Q: The target is a response regulator transcription factor from the Terrabacteria group, possibly just one domain: MKLAAVVADLMMYSRIEAVASAAGAGLVRVDTPAELPPPGELDLVLIDWSARHPDWAKAIRGWLGSNTSARVIMFGQHTDLVAHREARAAGLGPMVARSKLISDLARLID

The starting binder is an antibody Fv: VH: EVQLVESGGGLVQPGKSLKLSCEASGFDFSNFQMHWVRQAPGRGLESVAYISARKGKAKYADAVKGRFTVSRDNAKNLLFLQMNILKSEDTAMYYCARAQGFTYYWGQGTMVTVSS VL: DIQMTQSPSSLPASLGDRVTINCQASQDISDLLNWYQQKPGKAPKLLIYYASELKDGVPSRFSGSGSGRDSSFTISSLESEDIGSYYCQQVFVRLTTFGPGTKLEIK

Modelled complex:
């Protein structure tokens, strides 16, 4: 299992890293979707959607267009309905709350 | 065009073995997690096993652990299901499926009947 | 394992009826749930993903809603080609599981 995290917040990254390490999963951190490794090298990508820049939706969609099994999960604040609608309208993966991501991550990796 | 074609089904006696194949085309097979899903006649869908992309780490449903082995040949675009110690409850249509993110592409299925 | 239930198991309905099928998961699966239609002798056909997103080419009379543990699937006005079996599928964990199915029949 190989993961990437698009996350600048190092505390959030540290929580993700702890779960990934416990699961024996490889993990790389990048600051933006443009820096993601090729989709064929990854199984799961976690994206801090609360940190999104206007060009992220295009970059993520371009990355997904490689037609792989890789899953994309965005995370942010559960009350941010605008962020959720924007992710859906752009044809991206699901968006979940940060706390839910962390509590579920071991199962999402599995 | 993505295609998945299962083969190797048939009639087999309890306690015997059977190996199913799924031939994939129209996509980069090695980059995809692959699944086996079965459906007993008149019954619902049941996940059997999956194998991760690339080198292929496998997971199994409890009902088939220790009896079934999923494997892949990435050079030949083939997915396999080795079924040992077959039981009557293994009688089902067996589908090959390709995971695409959170959605799945399905083959047409191959029928396995386990009967004395 | 994540267990899925569906109700009703069998649903006789008339053309033009509004039809609703319910699905429950044994744990919170967020909106990571698909709905399928299956015709006899055919592979399942994906209709809805992310609990509510209609797959391209699927008629707008089909809809889905829900998150967490509870989801529903609705046909706003039943047509004859809608006869078949319907399944929900959790895709939260990679060893995915399905609801037991709902057989939709014309009265």
């Amino acid at each position: 299992m190989k993961l990437a995290a698009v996350v600048a917040d190092l505390m959030m990254y540290s929580r993700i890293e702890a779960v990934a390490s416990a699961a024996g999963a490889g993990l790389v951190r990048v600051d933006t979707p443009a820096e993601l490794p090729p989709p064929g090298e990854l199984d799961l990508v976690l994206i801090d959607w609360s940190a999104r820049h206007p060009d992220w939706a295009k970059a993520i969609r371009g990355w997904l267009g490689s037609n792989t099994s890789a899953r994309v999960i965005m995370f942010g604040q559960h009350t941010d309905l605008v962020a959720h609608r924007e992710a859906r309208a752009a044809g991206l993966g699901p968006m979940v709350a940060r706390s839910k991501l962390i509590s579920d991550l071991a199962r999402l990796i599995d | 065009e993505v295609q998945l074609v299962e083969s190797g089904g048939g009639l087999v006696q309890p306690g015997k073995s059977l190996k199913l194949s799924c031939e994939a085309s129209g996509f980069d097979f090695s980059n995809f997690q692959m699944h086996w899903v079965r459906q007993a006649p008149g019954r619902g869908l049941e996940s059997v096993a999956y194998i991760s992309a690339r080198k292929g780490k496998a997971k199994y449903a409890d009902a088939v652990k220790g009896r079934f082995t999923v494997s892949r040949d990435n050079a030949k675009n083939l997915l396999f299901l080795q079924m040992n110690i077959l039981k009557s409850e293994d009688t089902a249509m067996y589908y090959c499926a390709r995971a695409q993110g959170f959605t799945y592409y399905w083959g047409q299925g191959t029928m396995v009947t386990v009967s004395s | 394992d994540i267990q899925m239930t569906q109700s009703p198991s069998s649903l006789p309905a008339s053309l033009g009826d509004r039809v609703t099928i319910n699905c429950q998961a044994s744990q919170d699966i967020s909106d990571l749930l698909n709905w399928y239609q299956q015709k006899p002798g055919k592979a399942p056909k994906l209709l809805i993903y992310y609990a509510s997103e209609l797959k391209d080419g699927v008629p707008s009379r089909f809809s889905g809603s829900g998150s967490g543990r509870d989801s529903s699937f609705t046909i706003s006005s039943l047509e004859s080609e809608d006869i078949g079996s319907y399944y929900c599928q959790q895709v939260f964990v990679r060893l995915t599981t399905f609801g037991p199915g709902t057989k939709l029949e014309i009265k």

Where do they meet?

A: VH sits against the target loop around Ser69 and reaches Arg71 and Ile73 on the adjoining strand. VL also meets Arg71, along with the loop residue Pro94 and helical positions including Arg88, Lys100 and Arg107. Binder residues carry a VH or VL label, and numbering is sequential along each chain. All structures and binding changes here are computed, not measured.

Q: The first round is VH Q100K. The glutamine, in CDR-H3, hydrogen-bonds to target Asn67. Is the mutation affinity-enhancing, affinity-reducing or affinity-neutral?

A: Affinity-neutral, as predicted, so the starting Fv remains the working design. Lysine only grazes target Ser66, Thr68 and Ser69, suggesting that the hydrogen bond is dispensable.

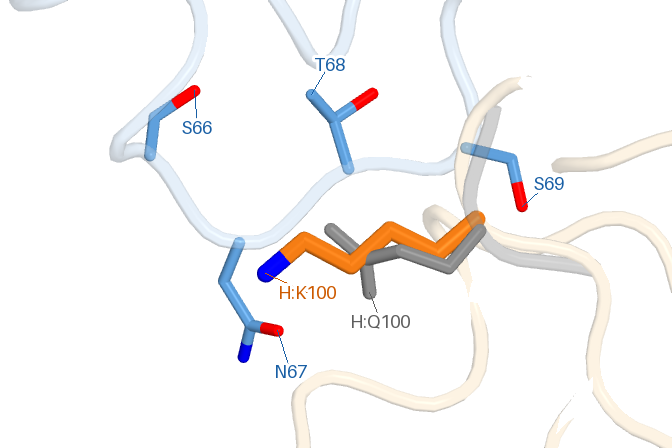
VH Q100K beside target Ser66 to Ser69, with the old side chain gray, the new one orange and target residues blue. Each close-up shows one of several predicted models, with close polar atoms joined by dashes; the description keeps to bonds found in a majority of the models.

Q: VL Leu32, in CDR-L1, rests against target Pro94. How does L32Y fare?

A: It fares better in the model and becomes the working design. Tyrosine keeps the Pro94 contact and extends to target Val96, while VL Tyr50 gains target Leu92. The larger ring probably covers this nonpolar patch more fully.

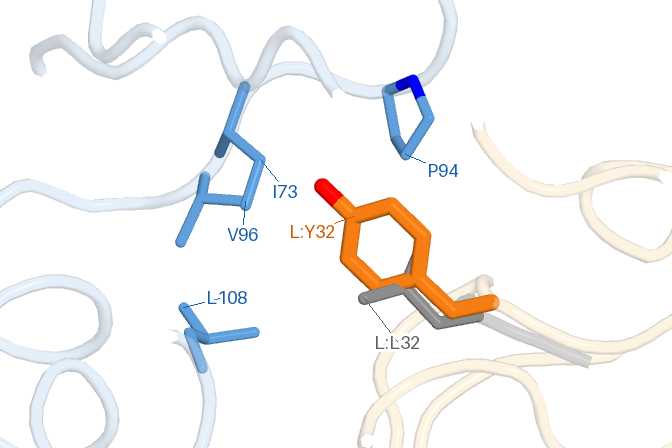
VL L32Y with target Ile73, Pro94, Val96 and Leu108.

Q: VH Phe32 lies along target Asn67 to Ser69, and VL Arg94 touches target Met1 and the like-charged Arg71. Does VH F32N/VL R94D lose affinity?

A: Yes, a large loss is predicted, and the pair is dropped. The variant cannot be placed reliably on the target, so no contacts explain the loss or single out either mutation.

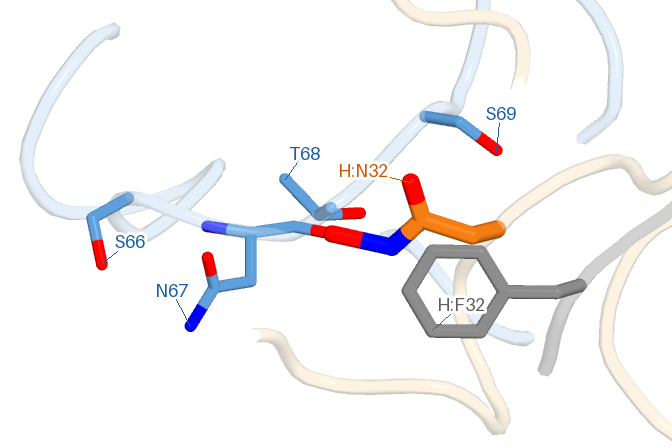
VH F32N with target Ser66 to Ser69.

Q: In CDR-H3, VH Tyr104 and the backbone of VH Gly101 hydrogen-bond to target Arg71. How would you categorise VH G101A/Y104D?

A: Affinity-reducing in the prediction, so it is set aside. Neither new residue holds a steady contact, VH Phe102 leaves Arg71, and the backbone bonds from VH Gln33 and VH Ala99 to target Ser69 disappear. The pair seems to unsettle the whole loop.

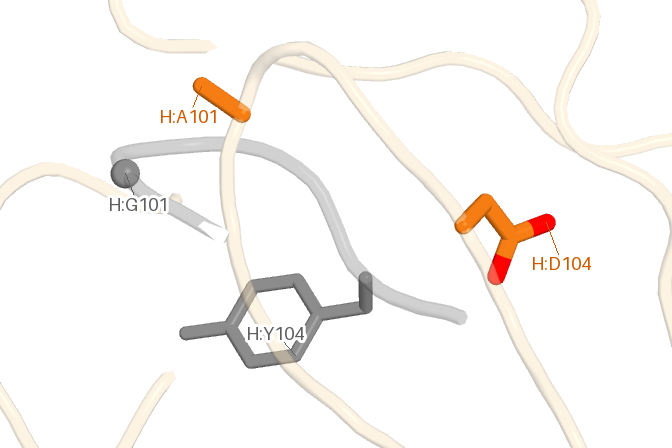
VH G101A/Y104D, with the old binder laid onto the new pose and no target residue near enough to draw.

Q: VH Gln100 now touches target Ser66 and bonds to the Thr68 backbone, while the VL Val91 backbone bonds to target Arg71. How does VH Q100T/VL V91N compare?

A: It is predicted to fare worse and is not kept. Asparagine adds a hydrogen bond to Arg71, but VH Gly101 and VH Tyr104 lose theirs, and VH Phe102 leaves target Ile73. Threonine scarcely reaches the target loop. The gains apparently fail to offset the disturbance to CDR-H3.

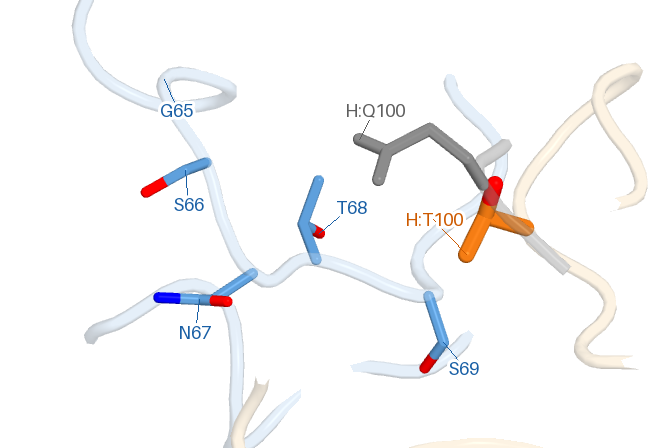
VH Q100T with target Gly65 to Ser69.

Q: VH F32G removes the ring lying along target Asn67 to Ser69. Is affinity lost?

A: No, predicted affinity is preserved, and the working design stays as it is. Glycine hardly meets Ser69, but VH Arg98 gains Asn67 and VH Gly101 forms a backbone bond with Ser69, perhaps compensating. Losing this ring alone is therefore unlikely to explain the earlier VH F32N/VL R94D result.

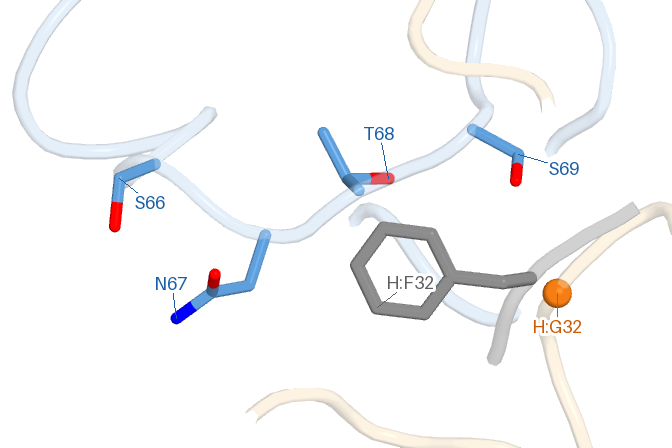
VH F32G with target Ser66 to Ser69.

Q: VL Gln27 hydrogen-bonds to target Arg107, and VL Arg94 sits against target Met1 and Arg71. Which category fits VL Q27M/R94T?

A: Affinity-enhancing, by the model, and both are carried forward. Methionine lies against Arg107, threonine brushes target Arg71 and Asp110, and VL Asp28 and VL Phe92 gain contact with target Lys100. Removing a positive charge beside Arg71 plausibly relieves repulsion, though the mutations' effects cannot be separated.

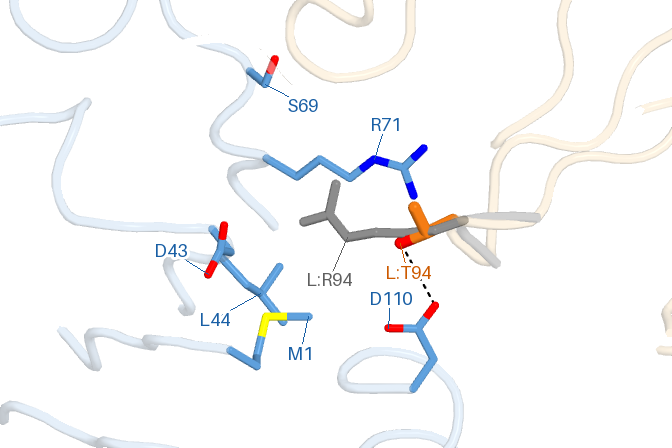
VL R94T with target residues including Met1, Asp43, Arg71 and Asp110.

Q: VH Lys55 has no steady target contact, while VL Ser52, in CDR-L2, hydrogen-bonds to target Arg88. How does VH K55E/VL S52D fare?

A: Worse in the prediction, so neither stays. Aspartate forms a salt bridge with Arg88, and glutamate finds no lasting partner. These contacts do not explain the decline.

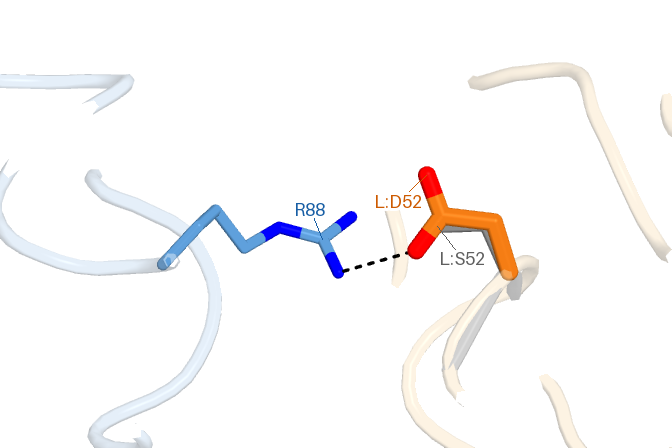
VL S52D with target Arg88.

Q: VH Q33E/VL S52D pairs that serine mutation with one at VH Gln33, whose backbone bonds to target Ser69. Does it lose affinity?

A: Yes, the computed loss is large, and the pair is discarded. No dependable pose emerges. An added negative charge may be poorly accommodated at the interface, but that is conjecture.

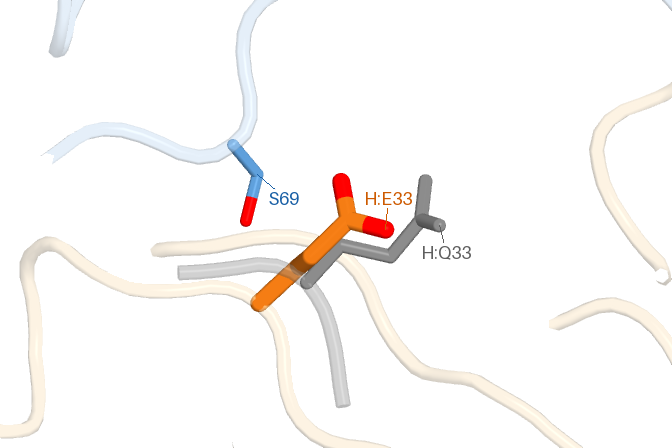
VH Q33E laid onto the earlier design's pose, with target Ser69.

Q: How would you categorise VL S52D alone, replacing the serine that bonds to target Arg88?

A: Affinity-reducing, as modelled, so serine stays. The salt bridge forms again, but may not repay the cost of stripping water from the charges. This mutation could account for the decline alongside VH K55E, while the larger loss alongside VH Q33E suggests additional harm from that glutamate.

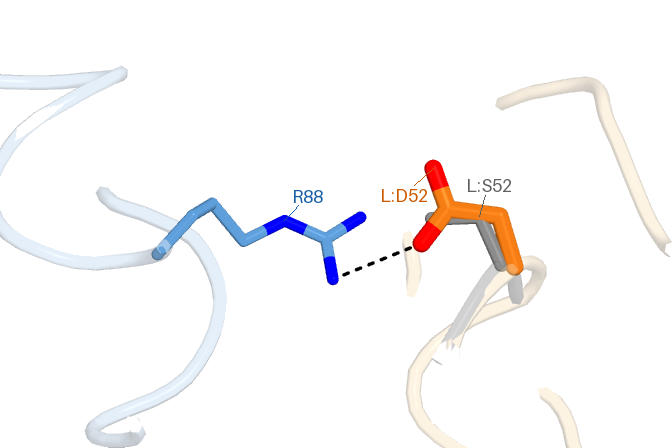
VL S52D beside target Arg88.

Q: In CDR-L3, the VL Val91 backbone bonds to target Arg71, and VL Val93 leans on target Arg107. How does VL V91L/V93T do?

A: It is predicted to fare far worse and is dropped. Leucine keeps the backbone bond, but threonine only skims Arg71 and Arg107, and VH Tyr104 loses its bond to Arg71. Extra bulk at VL 91 or reduced nonpolar contact at VL 93 could each contribute.

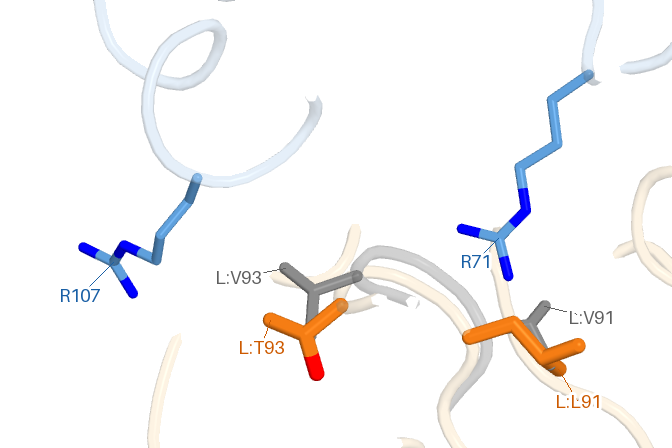
VL V91L/V93T with target Arg71 and Arg107.

Q: VL Met27 lies against target Arg107, and VL Tyr32 covers target Pro94 and Val96. Does VL M27Q/Y32F lose affinity?

A: Yes, predicted affinity falls, so the working design is unchanged. Glutamine regains its hydrogen bond to Arg107, and phenylalanine still covers Pro94 and Val96. The methionine's packing, the tyrosine's hydroxyl or both seem to matter.

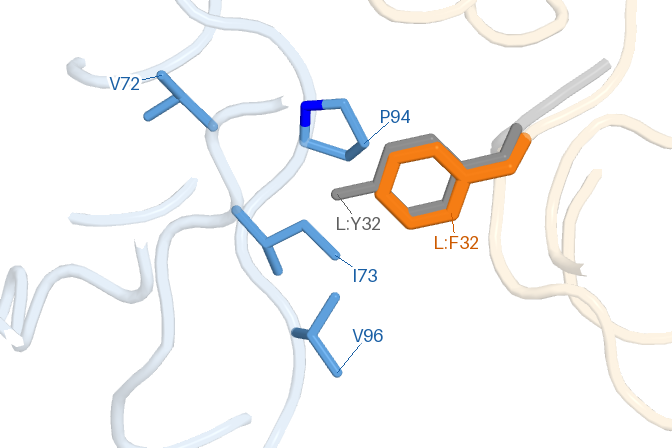
VL Y32F with target Val72, Ile73, Pro94 and Val96.

Q: VL Asp31 touches target Pro94 and forms a salt bridge with Arg88, while VL Val93 contacts target Arg107. Which category fits VL D31G/V93L?

A: Affinity-enhancing in the model, and both join the working design. Glycine makes little contact, leucine stays against Arg107, and VL Tyr32 gains a hydrogen bond to the Pro94 backbone. Salt bridges from VL Glu53 to Arg88 and VL Asp28 to target Lys100 also vanish. Glycine may let the tyrosine settle, or leucine may fit better, but neither is isolated.

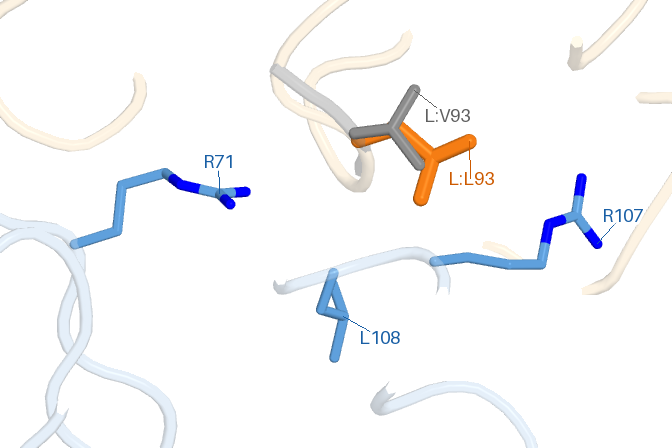
VL V93L with target Arg71, Arg107 and Leu108.

Q: VH Phe32 lines target Asn67 to Ser69, and VH Phe102 presses on target Arg71 and Ile73. How does VH F32A/F102V fare?

A: Worse, by prediction, so both rings stay. Alanine just grazes Ser69, and valine hardly reaches Arg71. Since glycine is tolerated at VH 32 in an earlier design, shrinking VH Phe102 is the likelier cause.

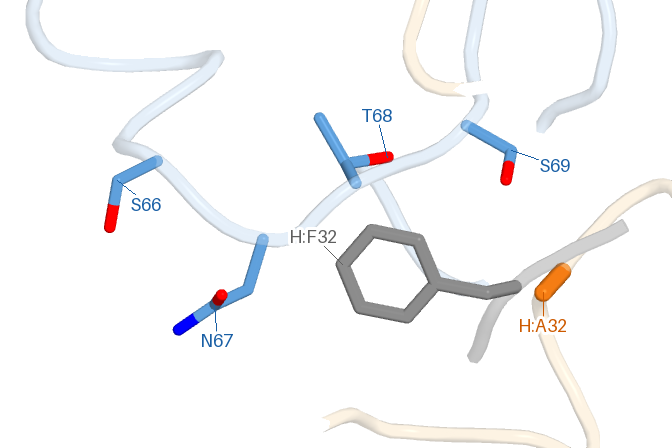
VH F32A with target Ser66 to Ser69.

Q: VH Y50R/F102L changes that same ring on target Arg71 and Ile73, plus a CDR-H2 tyrosine bonded to the target Asp110 backbone. Is affinity lost?

A: Yes, a loss is expected, and the pair is left out. Arginine makes only glancing contact with Asp110 despite the opposite charge, and leucine has no steady contact. This again suggests that the strand suits an aromatic ring, although the lost tyrosine bond may also count.

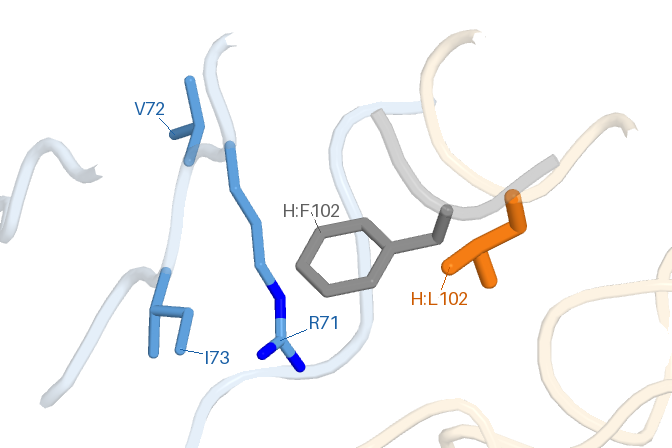
VH F102L with target Arg71, Val72 and Ile73.

Q: VL Asp28 rests against target Lys100 and bonds to it through its own backbone. How would you categorise VL D28S?

A: Affinity-neutral, as computed, so aspartate is retained. Serine makes the same contacts, suggesting that they need no negative charge.

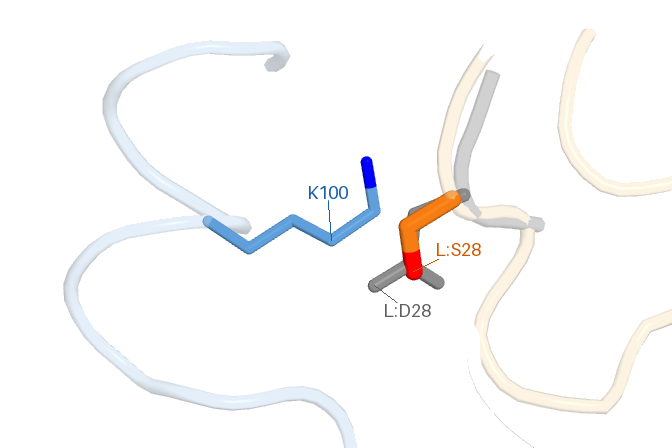
VL D28S with target Lys100.

Q: Which design comes out best overall?

A: The one carrying VL Q27M/D31G/L32Y/V93L/R94T, with VH unchanged: VH: EVQLVESGGGLVQPGKSLKLSCEASGFDFSNFQMHWVRQAPGRGLESVAYISARKGKAKYADAVKGRFTVSRDNAKNLLFLQMNILKSEDTAMYYCARAQGFTYYWGQGTMVTVSS VL: DIQMTQSPSSLPASLGDRVTINCQASMDISGYLNWYQQKPGKAPKLLIYYASELKDGVPSRFSGSGSGRDSSFTISSLESEDIGSYYCQQVFLTLTTFGPGTKLEIK

It is predicted to bind far better than the starting Fv, and its interface is modelled with confidence.

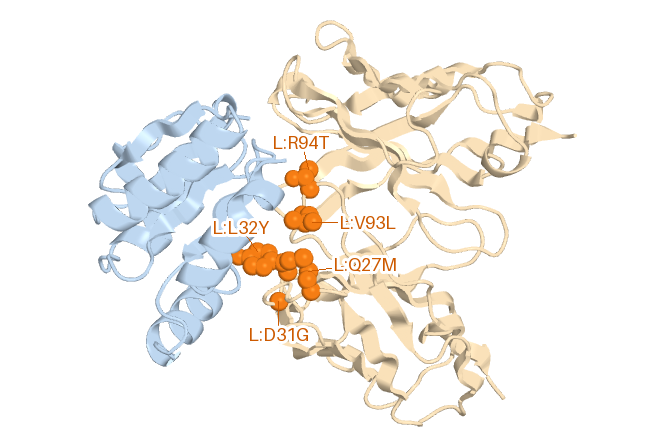
The final complex, with the target pale blue, the binder pale orange and side chains that differ from the start as orange spheres.

Q: What does this target want from a binder?

A: The predictions favor aromatic rings on its nonpolar patches. Tyrosine at VL 32, over target Pro94, is the only gain traced to a single mutation, and VL Tyr50 covers the same loop. VH Phe102 lies on target Arg71 and Ile73, and VL Phe92 on target Lys100, Asp104 and Leu108.

On the evidence of paired mutations, they also favor nonpolar VL Met27 and VL Leu93 near target Arg107, glycine at VL 31, and small, neutral VL Thr94, which ends up hydrogen-bonded to target Arg71. Backbone bonds from VH Gln33 and VH Ala99 hold target Ser69, while VH Tyr50 and VH Lys59 hold target Asp110. VH 32, VH 100 and VL 28 tolerate some change.

The predictions argue against aspartate at VL 52 and, less directly, against glutamate at VH 33, replacing VL Val91, or disturbing VH Gly101, VH Phe102 and VH Tyr104. Although the site is rich in arginine, every variant that adds an acidic residue is predicted to bind worse.